Mutating an antibody Fv against a Nocardia alpha/beta hydrolase

The antibody covers a patch of this Nocardia alpha/beta hydrolase made of neighbouring strands near the start of the sequence, a loop rich in proline and glycine, and the end of a helix. The surface mixes exposed hydrophobic side chains with charges of both signs.

The target sequence is: MTSTPARCRVAELRLRAAVAGRRARVYWPGPTGPPRPLLMLFDIGNPSGAAEFDDLSRTLSATGDFIVFAVRYDLRPEQRQAIESDATRALEWAADHAAELDADSARLLIGGRGAGGALATAVRRMAREQGWPPILRQLMIPTF

The starting Fv is: VH: EVQLVQSGAEVKKPGESLKISCKGSGYTSTRDAIHWVRQAPGQRLEWMGSIFLDSGTEAYNQKFKDRFVFSLDTSVSTAYLQISSLKAEDTAVYYCARSHRFKMDYWGQGTTVTVSS VL: DIQMTQSPSSVSASVGDRVTITCSASQGIYKRLNWYQQKPGKAPKLLIYHASTLQSGVPSRFSGSGSGTDFTLTISSLQPEDFATYYCQYMRALIVTFGGGTKLEIK

The predicted pose of the binder on its target:
């Protein structure tokens, strides 16, 4: 076990997806407790960025004391609309299964790094237009 | 009543693959899942992961994220565990179990897998 | 990760004895703990869920208690069919962890 403060419990999920982003990771901070807020965290980039996204996810979970539901997509401009649809379904799955994730469905947050931030904005807009799930806030992820 | 019936015992050589079935009945909840649990000879129960019945979403224990694949065929109410590139340490009894409201209340009878040269 | 530690690893007892088995979690888990019985060559059978709730069809001589980190399974008057291995289990938030088991043997 690493000595870093980002010692999170991690689970891997394989979601249904039309084109990409089938894999997701869920990060839980330290001791269990009442249900926590859930952050849907998106990233878009080449495969070499996966380790940095894992580190970011662990750090956000630990410092924010929330569950991070992290999904990473490959950069494929021709698939942008399908990626937005897949990401919206990932949000919907997380909302539907909030109890199974030990998450508080009333406190869903959304965010992303770089192009993932734009994806988070698009997903939030779609959820608002559909009327579900409610998203409490979008977090701005600073550049490193 | 929920029943889970697993496929029969398998004897395999290293490098081969296999697919264990778990046929169930009586599923009612969208949050129910089928879990896979293995038990090597003389060892504790070890959770491998699960598959959600409403969506087919697969969740894996990190130890089992490679070589192990869960799947679901709703048309025949059957969950599957596929193991590829078998190793001797895969010798174990493999159980499927249904979870409901955070407890595994129904278990299959187990499938004994022996991997030997 | 949440670790589950059972003790003792084995216990010898006679029919009619009162037996207590303990399970400790590495973190507070409230009452999110289940107990299972496994006889040789058989699948585990759920005995107790949510720390203290007896599963339907399980004899009343079985009871569970505890909250937080320390939990016990008690068999008030041991019967011949109770000689088995007992497992505690944490199950929540896509985490399923079994304890190492406690083997209950005839003395």

All structures and binding outcomes here come from computation, and none has been measured. Numbering runs sequentially along each chain, with no antibody scheme applied. Each mutant is built on the running best and compared with it.

The first mutant, heavy-chain p.Glu58Asp + light-chain p.Ile95Leu, has much higher predicted affinity and becomes the running best. In CDR-H2, Glu58 pairs its backbone with target Arg14 and rests against that residue. The shorter Asp keeps the pairing and adds a salt bridge to the arginine. In CDR-L3, Leu95 keeps the isoleucine's contact with target Arg9 and also reaches target Trp28. Better charge placement and better packing are both plausible causes.

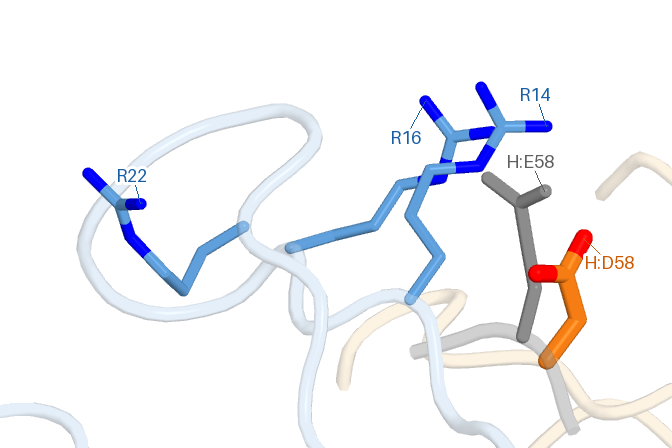
Heavy-chain p.Glu58Asp beside target Arg14 and Arg16, with the old side chain gray, the new one orange and target residues blue. The close-ups each come from a single predicted structure, whose polar contacts are dashed; the text counts only contacts that most of the models share.

With light-chain p.Ile29His + p.Arg92Leu, predicted affinity is far lower. Position 29 in CDR-L1 only grazes the target either way. Arg92 in CDR-L3 makes a salt bridge with target Asp102 and a hydrogen bond to the backbone of target Pro29. Leucine can make neither, though it still touches target Trp28 and Asp102. Light-chain Gly28 and Tyr90 also lose their hydrogen bonds to target Thr32, so a loosened hold on that loop may contribute.

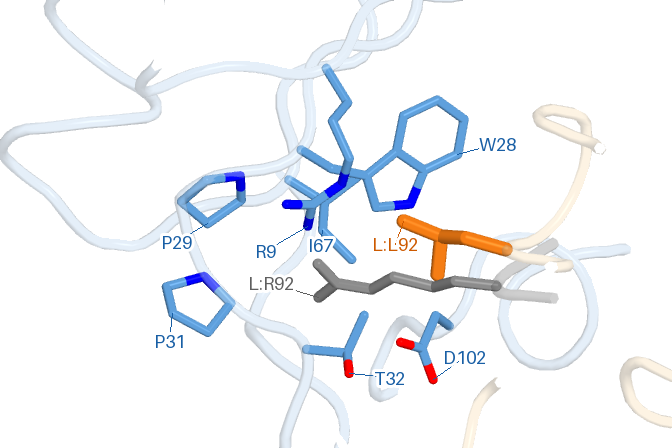
Light-chain p.Arg92Leu near target Trp28, Pro29, Thr32 and Asp102.

Heavy-chain p.Thr57Leu + light-chain p.Gly28Gln also gives much lower predicted affinity. Thr57 lies against target Leu13, Leu15 and Trp93, hydrogen bonding to the tryptophan and the Arg16 backbone, while Gly28 pairs backbones with target Thr32. Leucine lacks the hydroxyl, and glutamine restricts a flexible backbone, but the mutant cannot be placed reliably enough to tell which matters.

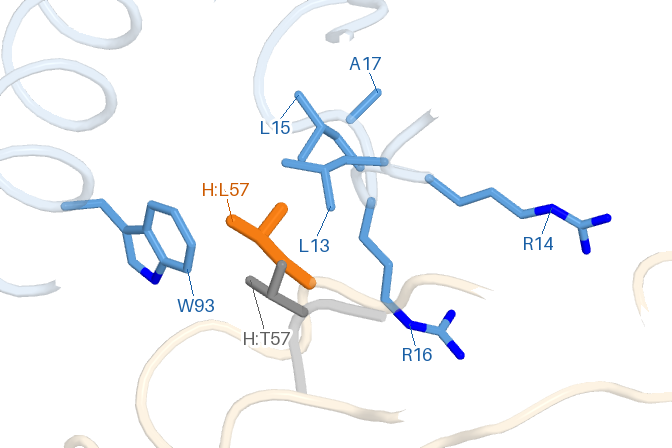
Heavy-chain p.Thr57Leu among target Leu13, Leu15, Arg16 and Trp93.

For heavy-chain p.Phe52Tyr + light-chain p.Arg92Tyr + p.Leu94Tyr, predicted affinity drops sharply, again without a trustworthy pose. Phe52 sits on target Trp93, His97 and Glu100, and Leu94 on target Ala11, Leu13 and Trp28. Tyrosine adds bulk and a hydroxyl at both sites, which may crowd them, and removes the charge of Arg92.

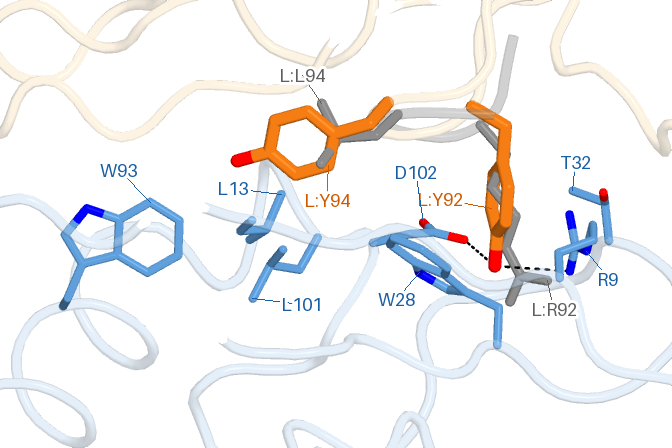
Light-chain p.Arg92Tyr + p.Leu94Tyr with target Leu13, Trp28, Trp93 and Asp102.

Light-chain p.Gly28Leu + p.Ile29Thr + p.Tyr30Trp leaves predicted affinity far lower. Trp30 covers the same target residues as the tyrosine, Thr32, Gly33 and Pro34, and position 29 remains marginal. Leu28, however, loses the backbone hydrogen bond to target Thr32, and light-chain Arg92 moves off target Trp28 toward the like-charged Arg9. CDR-L1 may need its glycine to meet the target loop closely.

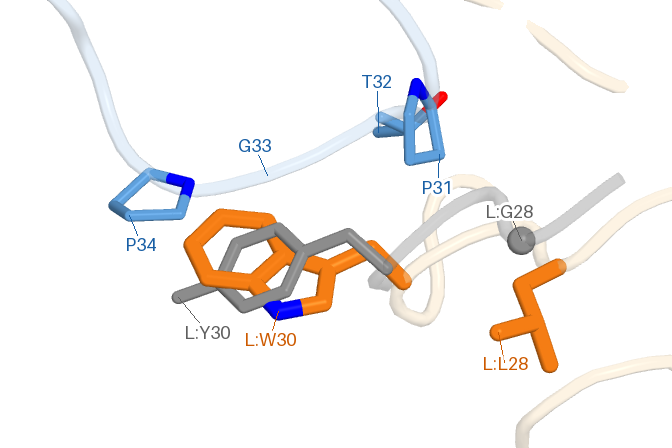
Light-chain p.Gly28Leu + p.Tyr30Trp along target Pro31, Thr32, Gly33 and Pro34.

Next, light-chain p.Tyr90Ser + p.Ala93Val brings a large fall in predicted affinity. Tyr90 hydrogen bonds to target Thr32, and Ala93 tucks against target Trp28 and Leu101. Serine is probably too short for that bond and branched valine may be too wide, but the binding geometry is too uncertain to confirm either.

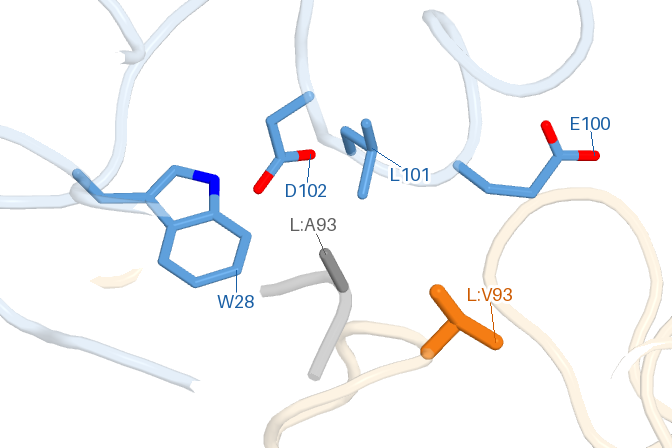
Light-chain p.Ala93Val beside target Trp28, Glu100, Leu101 and Asp102.

With heavy-chain p.Asp54Tyr + p.Gly56Gln + light-chain p.Arg92Lys, predicted affinity is again much lower. Asp54 hydrogen bonds to target His97, and Gly56 just brushes target Arg16, so two larger residues enter a closely approaching part of CDR-H2. Lys92 keeps arginine's charge but lacks its flat hydrogen-bonding group. No dependable pose emerges to separate these effects.

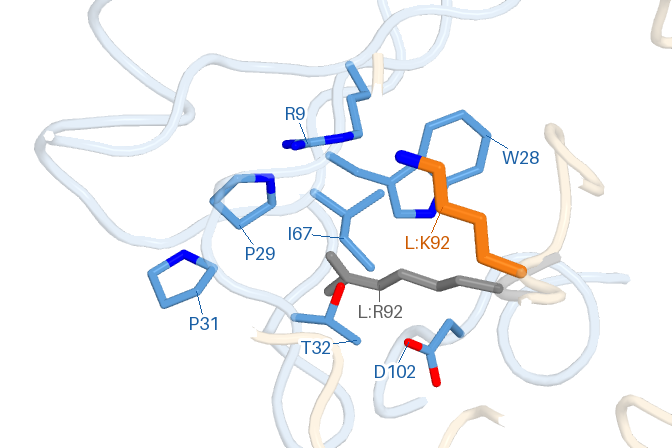
Light-chain p.Arg92Lys, laid onto the earlier design's pose, near target Trp28, Pro29, Thr32 and Asp102.

Heavy-chain p.Asp58Trp + light-chain p.Leu94Trp has far lower predicted affinity and no clear placement on the target. Trp58 cannot form a salt bridge with target Arg14. Trp94 must fit a large, rigid ring where leucine meets target Ala11, Leu13 and Trp28, and there may be too little room.

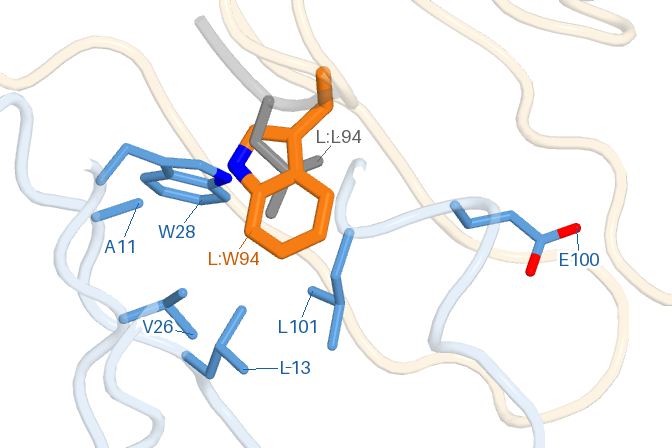
Light-chain p.Leu94Trp among target Ala11, Leu13, Val26, Trp28 and Leu101.

The mutant heavy-chain p.Asp58Asn + light-chain p.Arg32Thr comes out with lower predicted affinity. Asn58 preserves the backbone pairing with target Arg14 but loses the salt bridge. In CDR-L1, Arg32 pairs with target Asp102, whereas threonine makes no lasting contact. Losing these complementary charges is a likely explanation, although their shares are unknown.

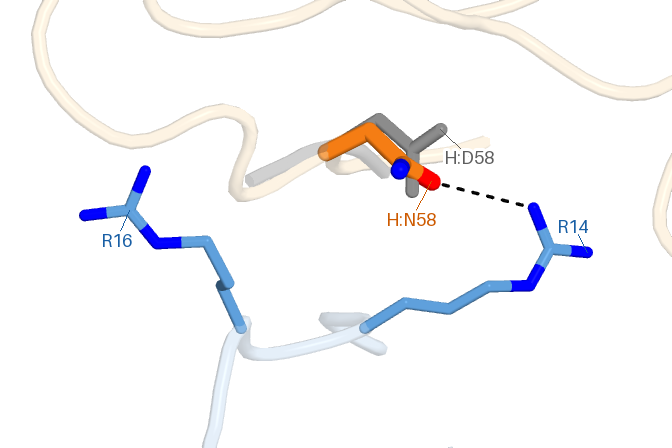
Heavy-chain p.Asp58Asn beside target Arg14 and Arg16.

With heavy-chain p.Arg31Lys + p.Ala33Leu, predicted affinity is higher, and this mutant becomes the running best. Both positions are in CDR-H1, facing the target helix. Arg31 touches target His97 and hydrogen bonds to the Asp96 backbone, while Lys31 forms a salt bridge with the Asp96 side chain. Ala33 makes no consistent contact, but leucine reaches target Glu100. The charge pair, the filled gap or both could account for the gain.

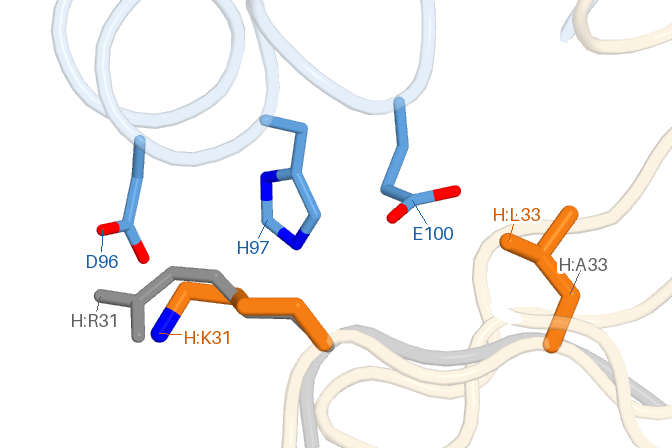
Heavy-chain p.Arg31Lys + p.Ala33Leu facing target Asp96, His97 and Glu100.

Heavy-chain p.Thr57Met + light-chain p.Tyr90Arg + p.Arg92Asn also has higher predicted affinity and takes over as the running best. Met57 gives up the hydrogen bond to target Trp93 but spreads across Leu13, Arg14, Leu15, Arg16 and Trp93. Its flexible, unbranched chain may suit this surface better than the leucine tried earlier. Arg90 loses the bond to target Thr32 and sits near the like-charged Arg9, and Asn92 retains only the contact with target Trp28. Meanwhile, light-chain Gln27 gains a hydrogen bond to target Arg9, and light-chain Ala93 pairs backbones with target Glu100. No single mutation can be credited, but the Arg92 salt bridge is evidently dispensable in this combination.

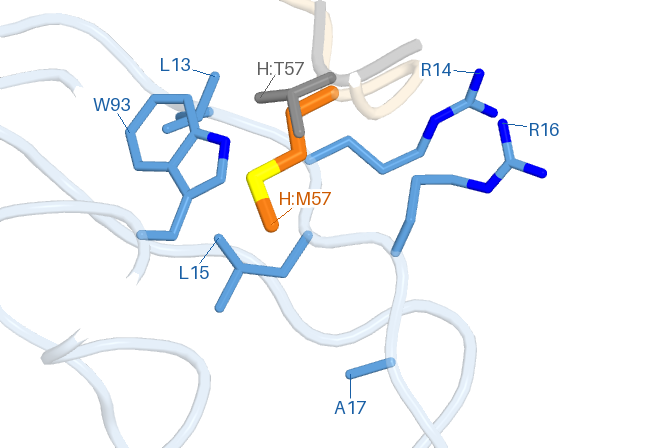
Heavy-chain p.Thr57Met against target Leu13, Arg14, Leu15, Arg16 and Trp93.

After heavy-chain p.Phe102Tyr + light-chain p.Leu95Ser, predicted affinity is lower. In CDR-H3, Phe102 rests on target Asp102, and tyrosine instead hydrogen bonds to it and to the target Ala99 backbone. Serine, though, abandons the contacts of Leu95 with target Arg9, Val10, Ala11 and Trp28. The lost packing may outweigh the new polar bonds.

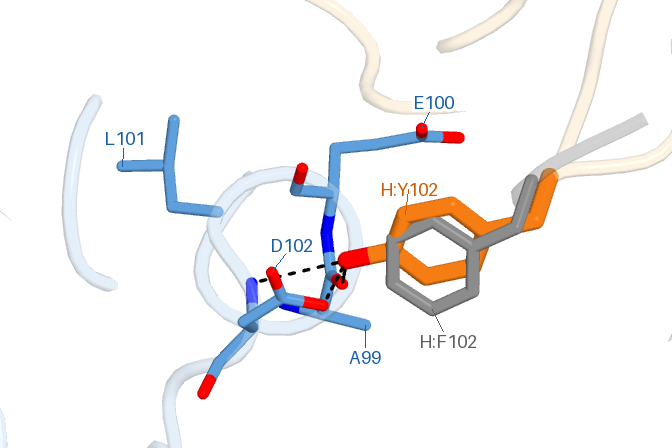
Heavy-chain p.Phe102Tyr near target Ala99, Glu100 and Asp102.

Heavy-chain p.Phe52Ile + p.Arg101Leu lowers predicted affinity greatly. Isoleucine removes the flat ring lying on target Trp93, His97 and Glu100. Arg101 in CDR-H3 touches target Ala99 and makes a backbone hydrogen bond with Glu100, and leucine removes its positive charge from this acidic area. The pose is unreliable, so both explanations are tentative.

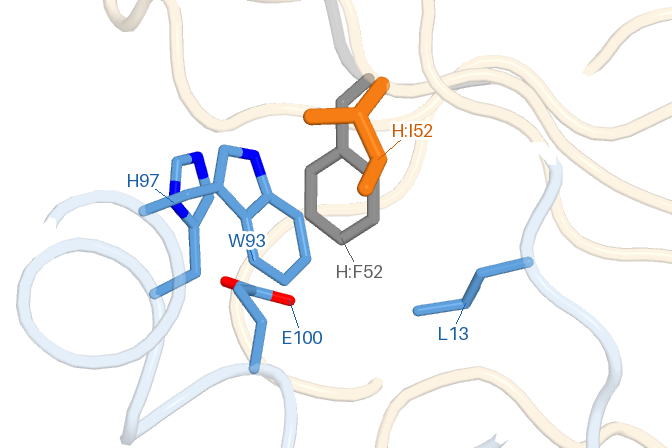
Heavy-chain p.Phe52Ile beside target Trp93, His97 and Glu100.

For light-chain p.Gly28Leu + p.Tyr30Phe, predicted affinity is far lower, with no convincing bound arrangement. Phenylalanine keeps the ring that covers target Thr32, Gly33 and Pro34, dropping only the hydroxyl. That makes the loss of Gly28, which bonds to the target Thr32 backbone, the likelier cause, though it is never changed alone.

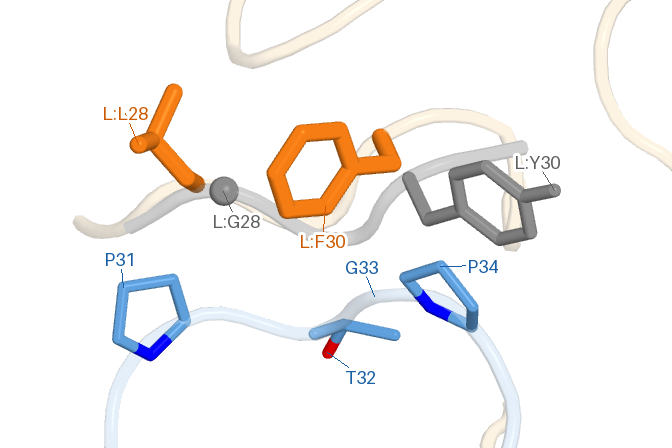
Light-chain p.Gly28Leu + p.Tyr30Phe along target Thr32, Gly33 and Pro34.

Heavy-chain p.Ser55Lys + p.Gly56Ser + light-chain p.Leu94Tyr shows much lower predicted affinity, and its placement is uncertain too. Ser55 hydrogen bonds to target Trp93, and Gly56 skims target Arg16, so the mutations add bulk and a positive charge near an arginine. Leu94 by now nestles among target Ala11, Leu13, Val26, Trp28 and Leu101, where an aromatic ring may again be too large.

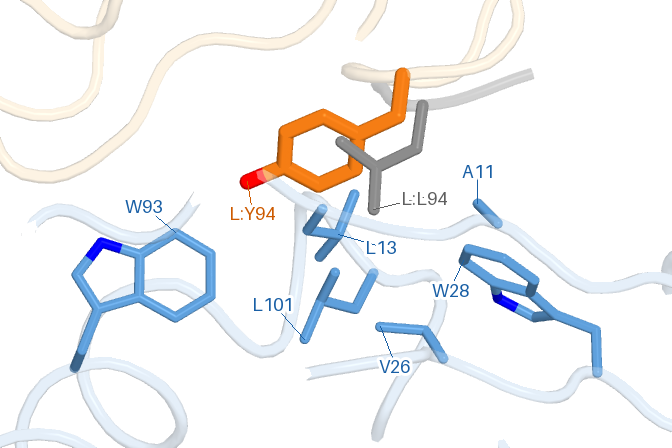
Light-chain p.Leu94Tyr among target Ala11, Leu13, Val26, Trp28 and Leu101.

With light-chain p.Asn92Leu + p.Ala93Glu, predicted affinity ends up lower. Position 92 trades contact with target Trp28 for contact with Asp102. Glu93 still touches target Glu100 but loses the alanine's backbone bond to it, and placing acid beside acid is probably unfavorable. Heavy-chain Leu33 and Arg101 lose their contacts with target Glu100 as well.

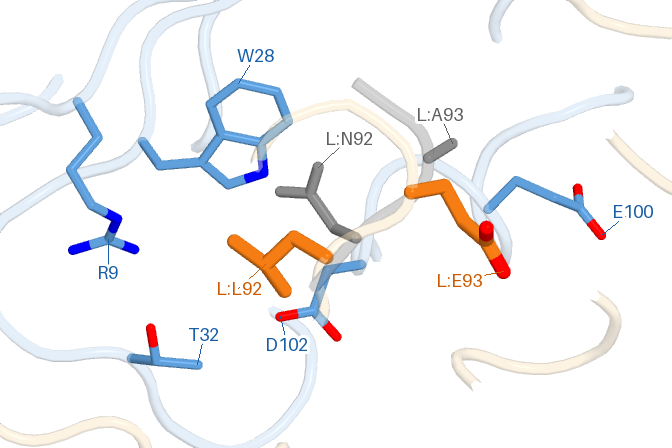
Light-chain p.Asn92Leu + p.Ala93Glu near target Trp28, Glu100 and Asp102.

The best design overall carries heavy-chain p.Arg31Lys + p.Ala33Leu + p.Thr57Met + p.Glu58Asp and light-chain p.Tyr90Arg + p.Arg92Asn + p.Ile95Leu. Its predicted affinity is much higher than that of the start, and its interface is modelled with confidence.

The final Fv is: VH: EVQLVQSGAEVKKPGESLKISCKGSGYTSTKDLIHWVRQAPGQRLEWMGSIFLDSGMDAYNQKFKDRFVFSLDTSVSTAYLQISSLKAEDTAVYYCARSHRFKMDYWGQGTTVTVSS VL: DIQMTQSPSSVSASVGDRVTITCSASQGIYKRLNWYQQKPGKAPKLLIYHASTLQSGVPSRFSGSGSGTDFTLTISSLQPEDFATYYCQRMNALLVTFGGGTKLEIK

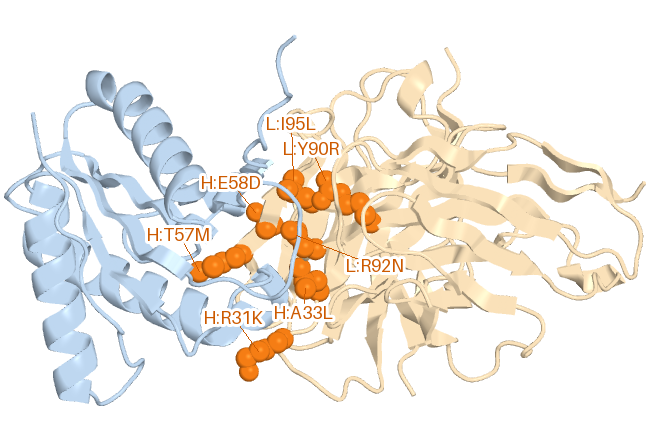
The whole final complex, with the target pale blue, the binder pale orange and side chains that differ from the start shown as orange spheres.

On this target, the predictions favor aliphatic packing surrounded by matched charges, bearing in mind that every mutant changes several residues. Leucines at light-chain 94 and 95 cover the strand surface around target Trp28. Heavy-chain Phe52 and Met57 cover target Trp93 and its neighbours, and heavy-chain Leu33 reaches target Glu100. The favored charge pairs are heavy-chain Asp58 with target Arg14, heavy-chain Lys31 with target Asp96, and light-chain Arg32 with target Asp102. Small residues are preferred where the chains come close, at light-chain 28 and 93 and heavy-chain 55 and 56, with light-chain Tyr30 lying over the target loop. The predictions argue against aromatic rings at light-chain 94, shrinking light-chain 95, neutralizing those charge pairs, or putting an acid next to target Glu100.